Mutating a minibinder against a DUF5753 domain-containing protein

Our target is a DUF5753 domain-containing protein from Pseudonocardiaceae, or possibly one domain of it: MIPGLLQTEAYARAVHVLARHMTEPAGVDRKVSVRMRRQQRLTAEQDSLEFHAVISEAALRRIADTDLAEEQLRHLLAMAERPNVSVRVLPFRTGLHESMSGSFVLLDFAPEVSLPVAFQEYAVGGHLVDDQDVVAELSTLFDHLGRQSLDDEEAARLIANMLKRTR

Our starting design is a minibinder of 85 residues: SARKLGSITMKREDKEGREREVEIEITDETVVVRVDGEVKLEKPLEEVTIESLKEDLRRIAPGLTPSAVEQIAYYAQVLWDMLGL

The structures we discuss, and every effect on binding, come from computation and have not been measured.

Let's look at the site. The target offers a strand running through Gly126, His127 and Leu128, with Asp130 just beyond. Nearby lie its hydrophobic Phe109, Val113 and Phe119, and its helical arginines Arg37, Arg38 and Arg41. The binder pairs its first strand with that target strand through Ser7, and lays its second helix across the hydrophobic residues. Each candidate is made from the best design so far, which we call the baseline.

Candidate 1. We begin in the binder's second helix with valine 78 to threonine. The valine rests against target Leu128. The variant is predicted to be neither a stronger nor a weaker binder, so the baseline stays. Thr78 keeps that contact and hydrogen-bonds to target Arg41. The new bond may just repay the cost of taking a hydroxyl out of water.

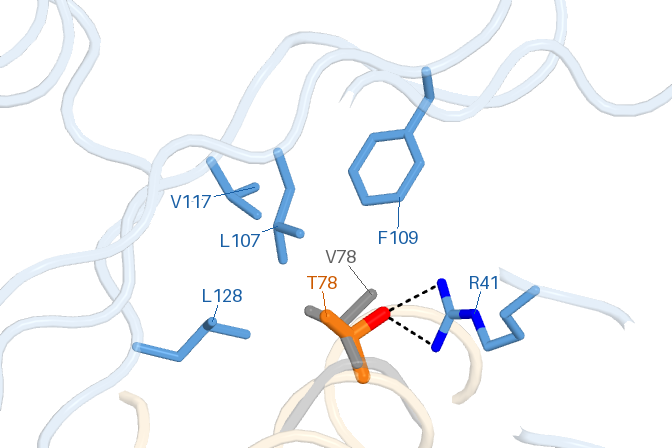
Valine 78 to threonine near target Arg41 and Leu128, with the old binder laid onto the new pose; close-ups show the old side chain gray, the new one orange and target residues blue. Here and below, any dashes link polar atoms that lie close in one sampled model; only those that persist from model to model count as bonds in the text.

Candidate 2. In the same helix we mutate tyrosine 74 to phenylalanine and methionine 82 to phenylalanine. The tyrosine touches target Phe109 and Val113, the methionine target Leu107 and Phe119. Put simply, the pair is expected to make the binder stick less tightly, and we leave it behind. Phe74 keeps its partners and adds target Ser114, while Phe82 meets target Leu5, Val105 and Phe119. A rigid ring may fit less well than flexible methionine, but we cannot separate the two mutations.

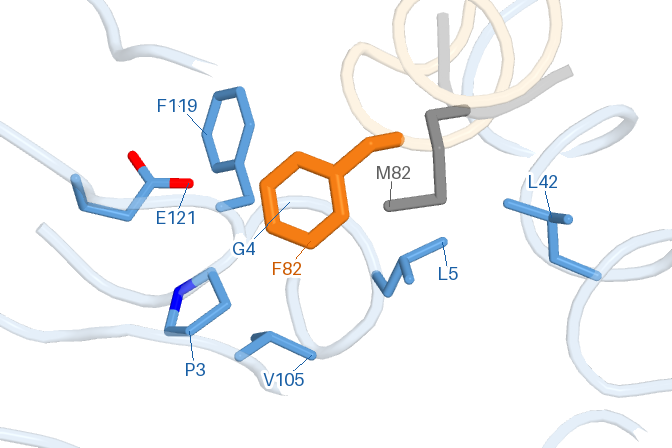
Methionine 82 to phenylalanine, among target Leu5, Val105 and Phe119.

Candidate 3. Next come glutamate 13 to lysine, in the first strand, and valine 78 to isoleucine. The glutamate has no lasting contact with the target, and the valine touches target Leu128. We note that this variant is computed to bind about as tightly as the baseline, which stands. Lys13 finds no partner either, and the larger Ile78 reaches target Phe109 as well, without evident benefit.

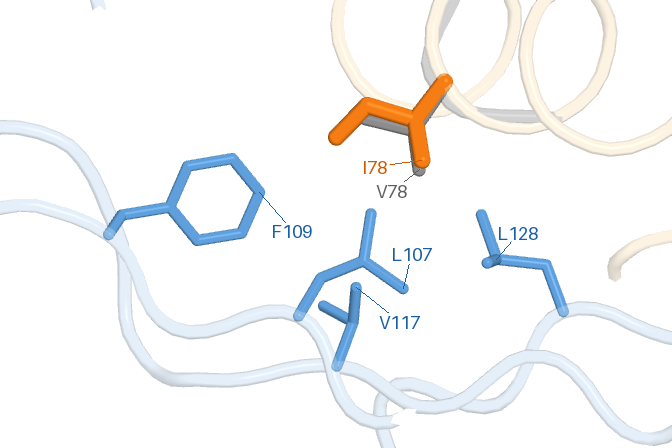
Valine 78 to isoleucine near target Phe109 and Leu128, with the old binder laid onto the new pose.

Candidate 4. We try isoleucine 8 to methionine, where the first strand leans on target Leu128. Binding rises, according to the model, and this becomes the baseline. Met8 still touches that leucine, and binder Thr9 now hydrogen-bonds to target His127 and pairs its backbone with target Leu128. Perhaps the unbranched side chain lets the strands settle together.

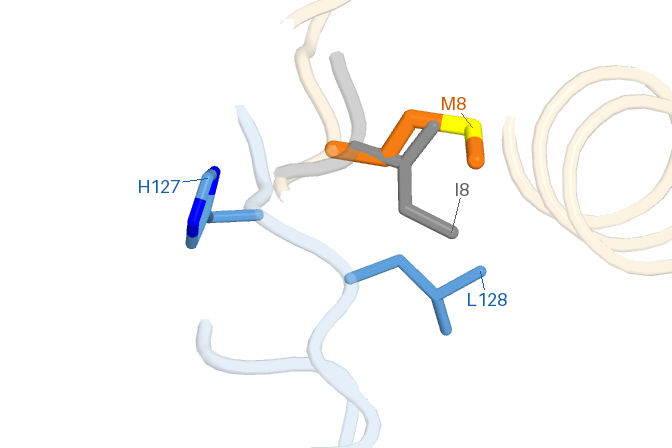
Isoleucine 8 to methionine, beside target His127 and Leu128.

Candidate 5. Now we combine valine 78 to proline with leucine 85 to aspartate. The valine sits on target Leu128, and the leucine, at the binder's tail, hydrogen-bonds through its backbone to target Arg38. Taken together, the mutations appear to disfavor predicted binding strongly, and we drop them. No reliable bound arrangement emerges. Proline lacks the backbone NH that a helix needs, so it is the natural suspect, though the aspartate may contribute.

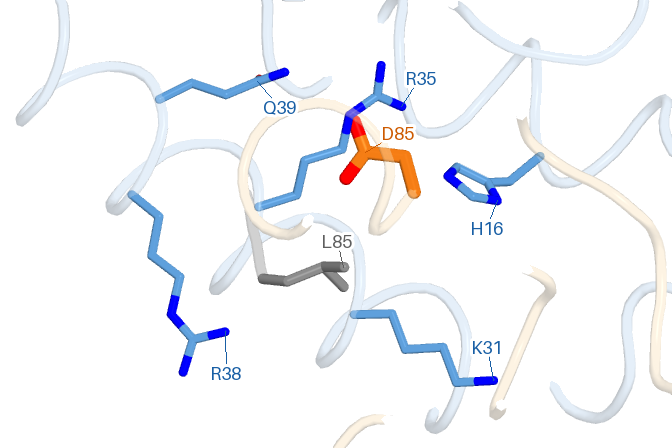
Leucine 85 to aspartate near target Arg35 and Arg38, with the variant laid onto the earlier design's pose.

Candidate 6. Near the end of the second helix we mutate leucine 83 to lysine. The leucine lies against target Phe119. What this produces is far weaker modelled binding, so the leucine stays. Lys83 gives up that contact and sits close to target Arg35. Lost packing and repulsion between positive charges probably both matter.

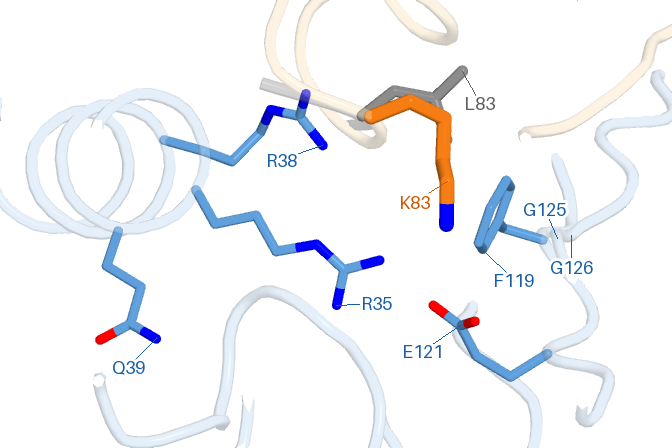
Leucine 83 to lysine, near target Arg35, Arg38 and Phe119.

Candidate 7. From the baseline we build methionine 82 to tryptophan. Here the methionine nestles among target Leu5, Leu42 and Phe119, with its backbone bonded to target Gln39. The variant is predicted to be much the weaker binder and is set aside. It cannot be placed on the target with confidence, so we can only infer that the ring is too bulky for this hollow.

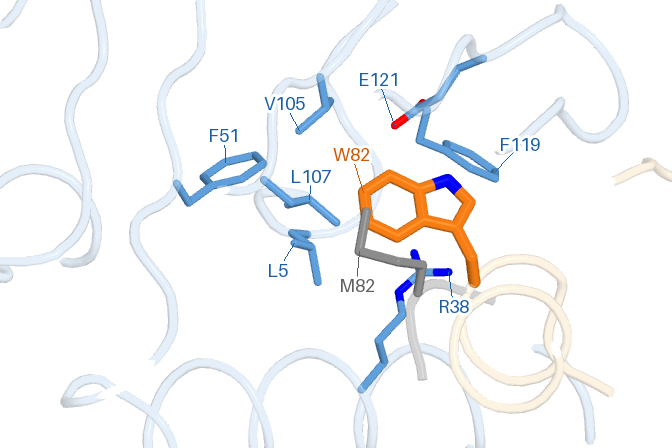
Methionine 82 to tryptophan, with target Leu5, Phe51 and Phe119.

Candidate 8. Consider leucine 83 to phenylalanine, again at the contact with target Phe119. Put simply, the model has this binder sticking far less tightly, and we keep the leucine. Phe83 still touches that residue, and binder Met82 gains a backbone hydrogen bond to target Arg35. The contacts do not explain the loss.

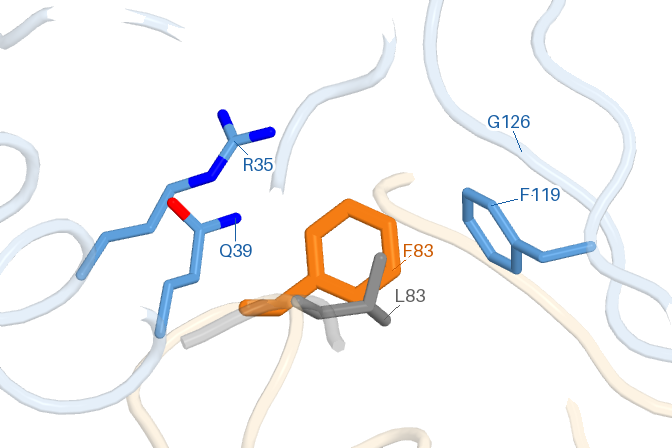
Leucine 83 to phenylalanine, near target Arg35 and Phe119.

Candidate 9. We return to valine 78 to threonine, over target Leu128, now with Met8 in the binder. This variant is computed to bind more tightly than the baseline, and replaces it. Thr78 again touches target Leu128 and bonds to target Arg41, but this time the binder shifts. Its Tyr75 bonds to the backbone of target Leu115 and its Lys4 meets target Val124, while its Met82 leaves target Gln39 and Leu42. Only position 8 distinguishes this from candidate 1, so threonine's value seems to depend on how the rest of the binder sits.

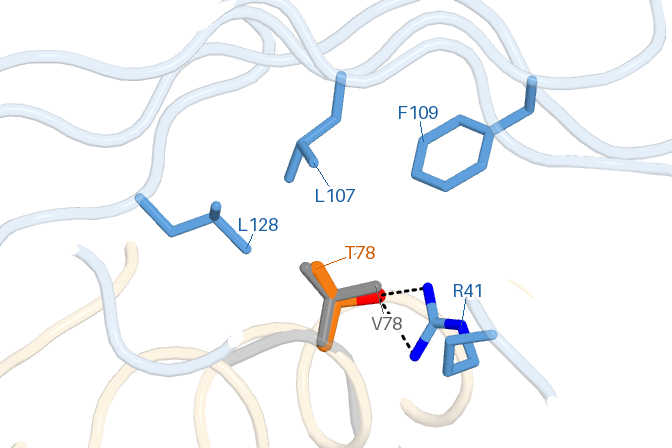
Valine 78 to threonine near target Arg41, Phe109 and Leu128, with the old binder laid onto the new pose.

Candidate 10. We try arginine 59 to lysine with tyrosine 74 to isoleucine. The arginine, in the first helix, has no regular target partner, while the tyrosine touches target Phe109, Val113 and Ser114. Modelled binding rises, and both mutations join the baseline. Lys59 stays out of contact, Ile74 keeps target Phe109 and Val113, and binder Tyr75 now reaches target Phe109 too. A smaller hydrophobic residue may make room for its neighbor, but neither mutation is tested alone.

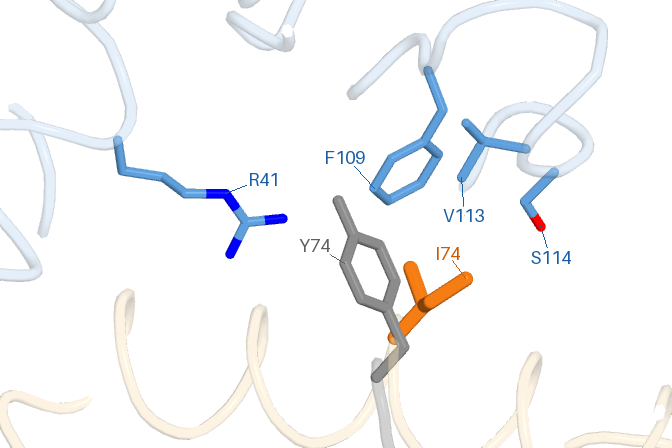
Tyrosine 74 to isoleucine, beside target Phe109, Val113 and Ser114.

Candidate 11. Next along the helix is tyrosine 75 to asparagine. The tyrosine contacts target Phe109, Ser114, Val117, Leu128 and Asp130, and hydrogen-bonds to target Ser114 and the Leu115 backbone. Taken on its own, the mutation appears to disfavor predicted binding, so we pass over it. Asn75 touches target Leu128 and bonds to target Asp130, but is probably too short to replace the ring and its hydroxyl.

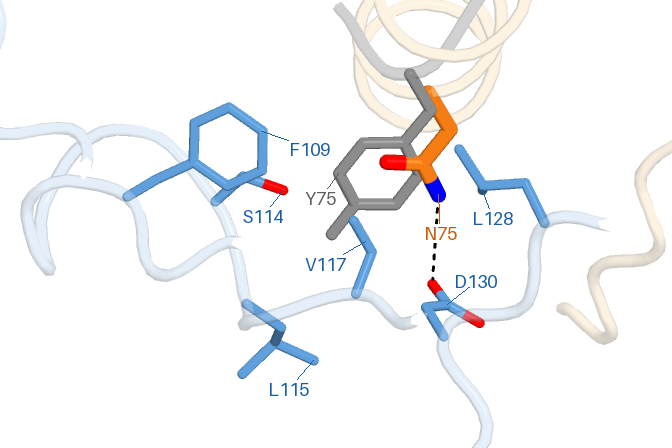
Tyrosine 75 to asparagine, among target Phe109, Ser114, Leu128 and Asp130.

Candidate 12. Now take tryptophan 80 to phenylalanine, at a helix position that only grazes target Arg37. What this produces is far weaker computed binding, and the baseline stands. Phe80 rests on target Arg38, while binder Thr9 loses its hydrogen bonds to the target strand. Tryptophan may help position the helix, but the contacts give no clear cause.

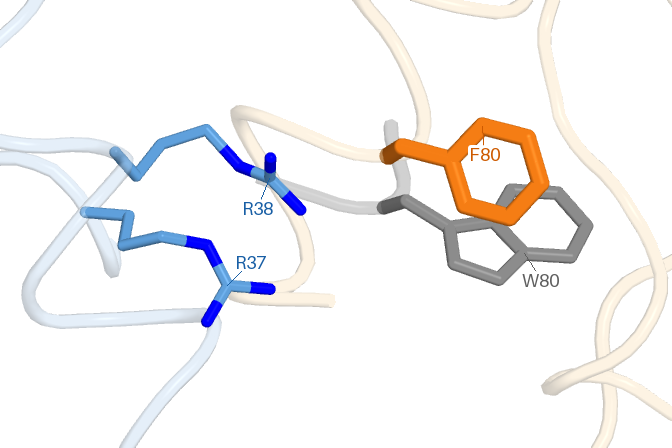
Tryptophan 80 to phenylalanine, near target Arg37 and Arg38.

Candidate 13. We build threonine 9 to isoleucine together with leucine 85 to valine. The threonine bonds to target His127 and Leu128, and the leucine's backbone now bonds to target Arg37. The variant is predicted to be neither stronger nor weaker, and is not kept. The binder shifts, Ile9 trades its hydrogen bonds for packing against target His127, and the Val85 backbone bonds to target Arg38. New bonds from binder Arg3 to target Ala19 and His21 may offset the losses.

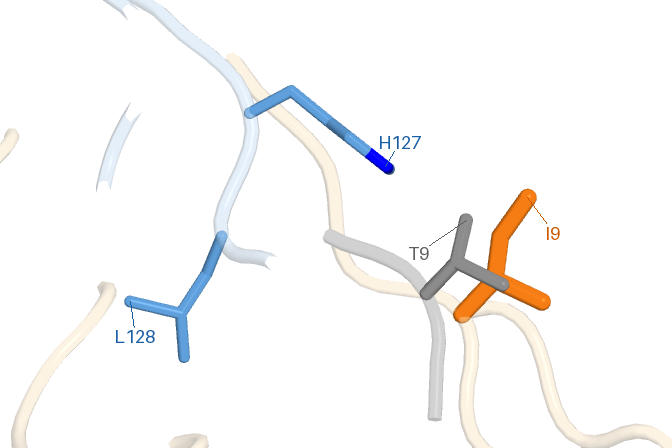
Threonine 9 to isoleucine, beside target His127 and Leu128.

Candidate 14. Here we pair tryptophan 80 to phenylalanine with leucine 85 to valine. Both old residues lie by target Arg37. Put simply, the binder is expected to stick about as before, so the baseline is unchanged. Both new residues lie by target Arg38, and binder Asp81 gains a salt bridge to it. Against candidate 12, Val85 makes up for Phe80, possibly through that rearrangement. Binder Thr9 loses its bonds here too, so their loss alone cannot explain the earlier drop.

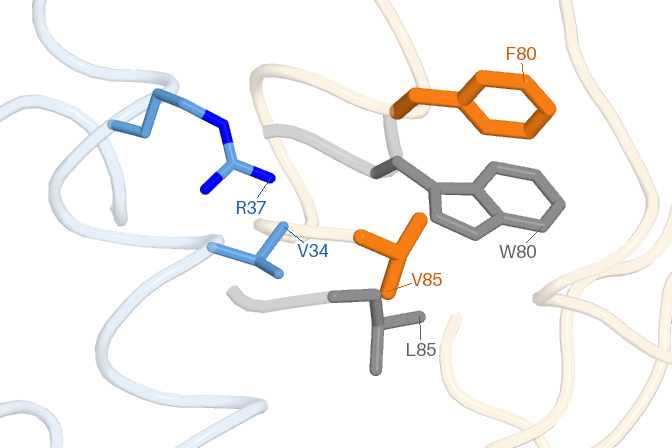
Leucine 85 to valine and tryptophan 80 to phenylalanine, near target Val34 and Arg37.

Candidate 15. Back in the first strand, we mutate methionine 8 to tyrosine, at the contact with target Leu128. We note far weaker predicted binding than for the baseline, and keep the methionine. Tyr8 holds that contact and bonds to target Asp130, but binder Thr9 loses its strand bonds and binder Tyr75 leaves target Phe109. The ring may disturb its neighbors more than the new bond can repay.

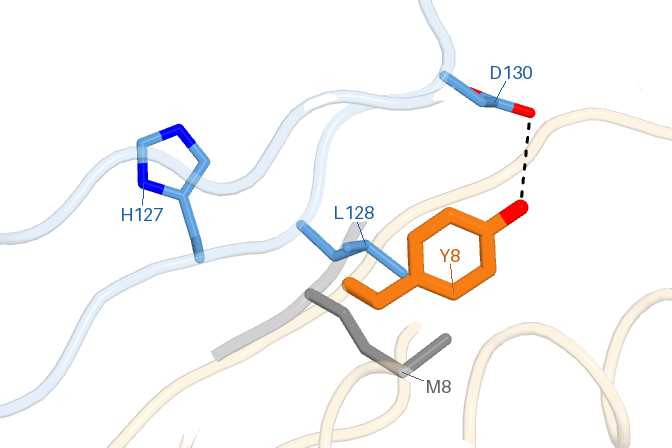
Methionine 8 to tyrosine, beside target His127, Leu128 and Asp130.

The best design overall is candidate 10, carrying isoleucine 8 to methionine, arginine 59 to lysine, tyrosine 74 to isoleucine and valine 78 to threonine. It is predicted to bind far better than the start, with a confidently modelled interface.

Here is its sequence: SARKLGSMTMKREDKEGREREVEIEITDETVVVRVDGEVKLEKPLEEVTIESLKEDLRKIAPGLTPSAVEQIAIYAQTLWDMLGL

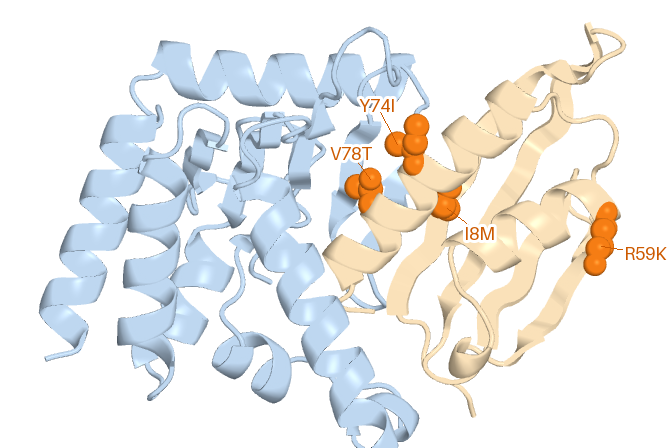
The whole final complex, with the target pale blue, the binder pale orange and side chains that differ from the start as orange spheres.

So what does this target want? The predictions favor a binder strand that pairs with target Gly126 through Leu128, using binder Leu5, Ser7 and Thr9, with flexible methionine at 8 and binder Arg12 facing target Asp130. Along the binder's second helix, they favor a hydrophobic residue such as isoleucine at 74, tyrosine at 75, leucine at 79 and methionine at 82. Binder Asp81 meets the target's arginines, as does Thr78, which helps once Met8 is present.

The predictions argue against aromatic rings at binder positions 8, 82 and 83, lysine at 83, asparagine at 75 and probably proline within the helix. They also favor keeping the binder's Leu83 and Trp80, despite their slight contact with the target, with phenylalanine at 80 tolerated only alongside valine at 85.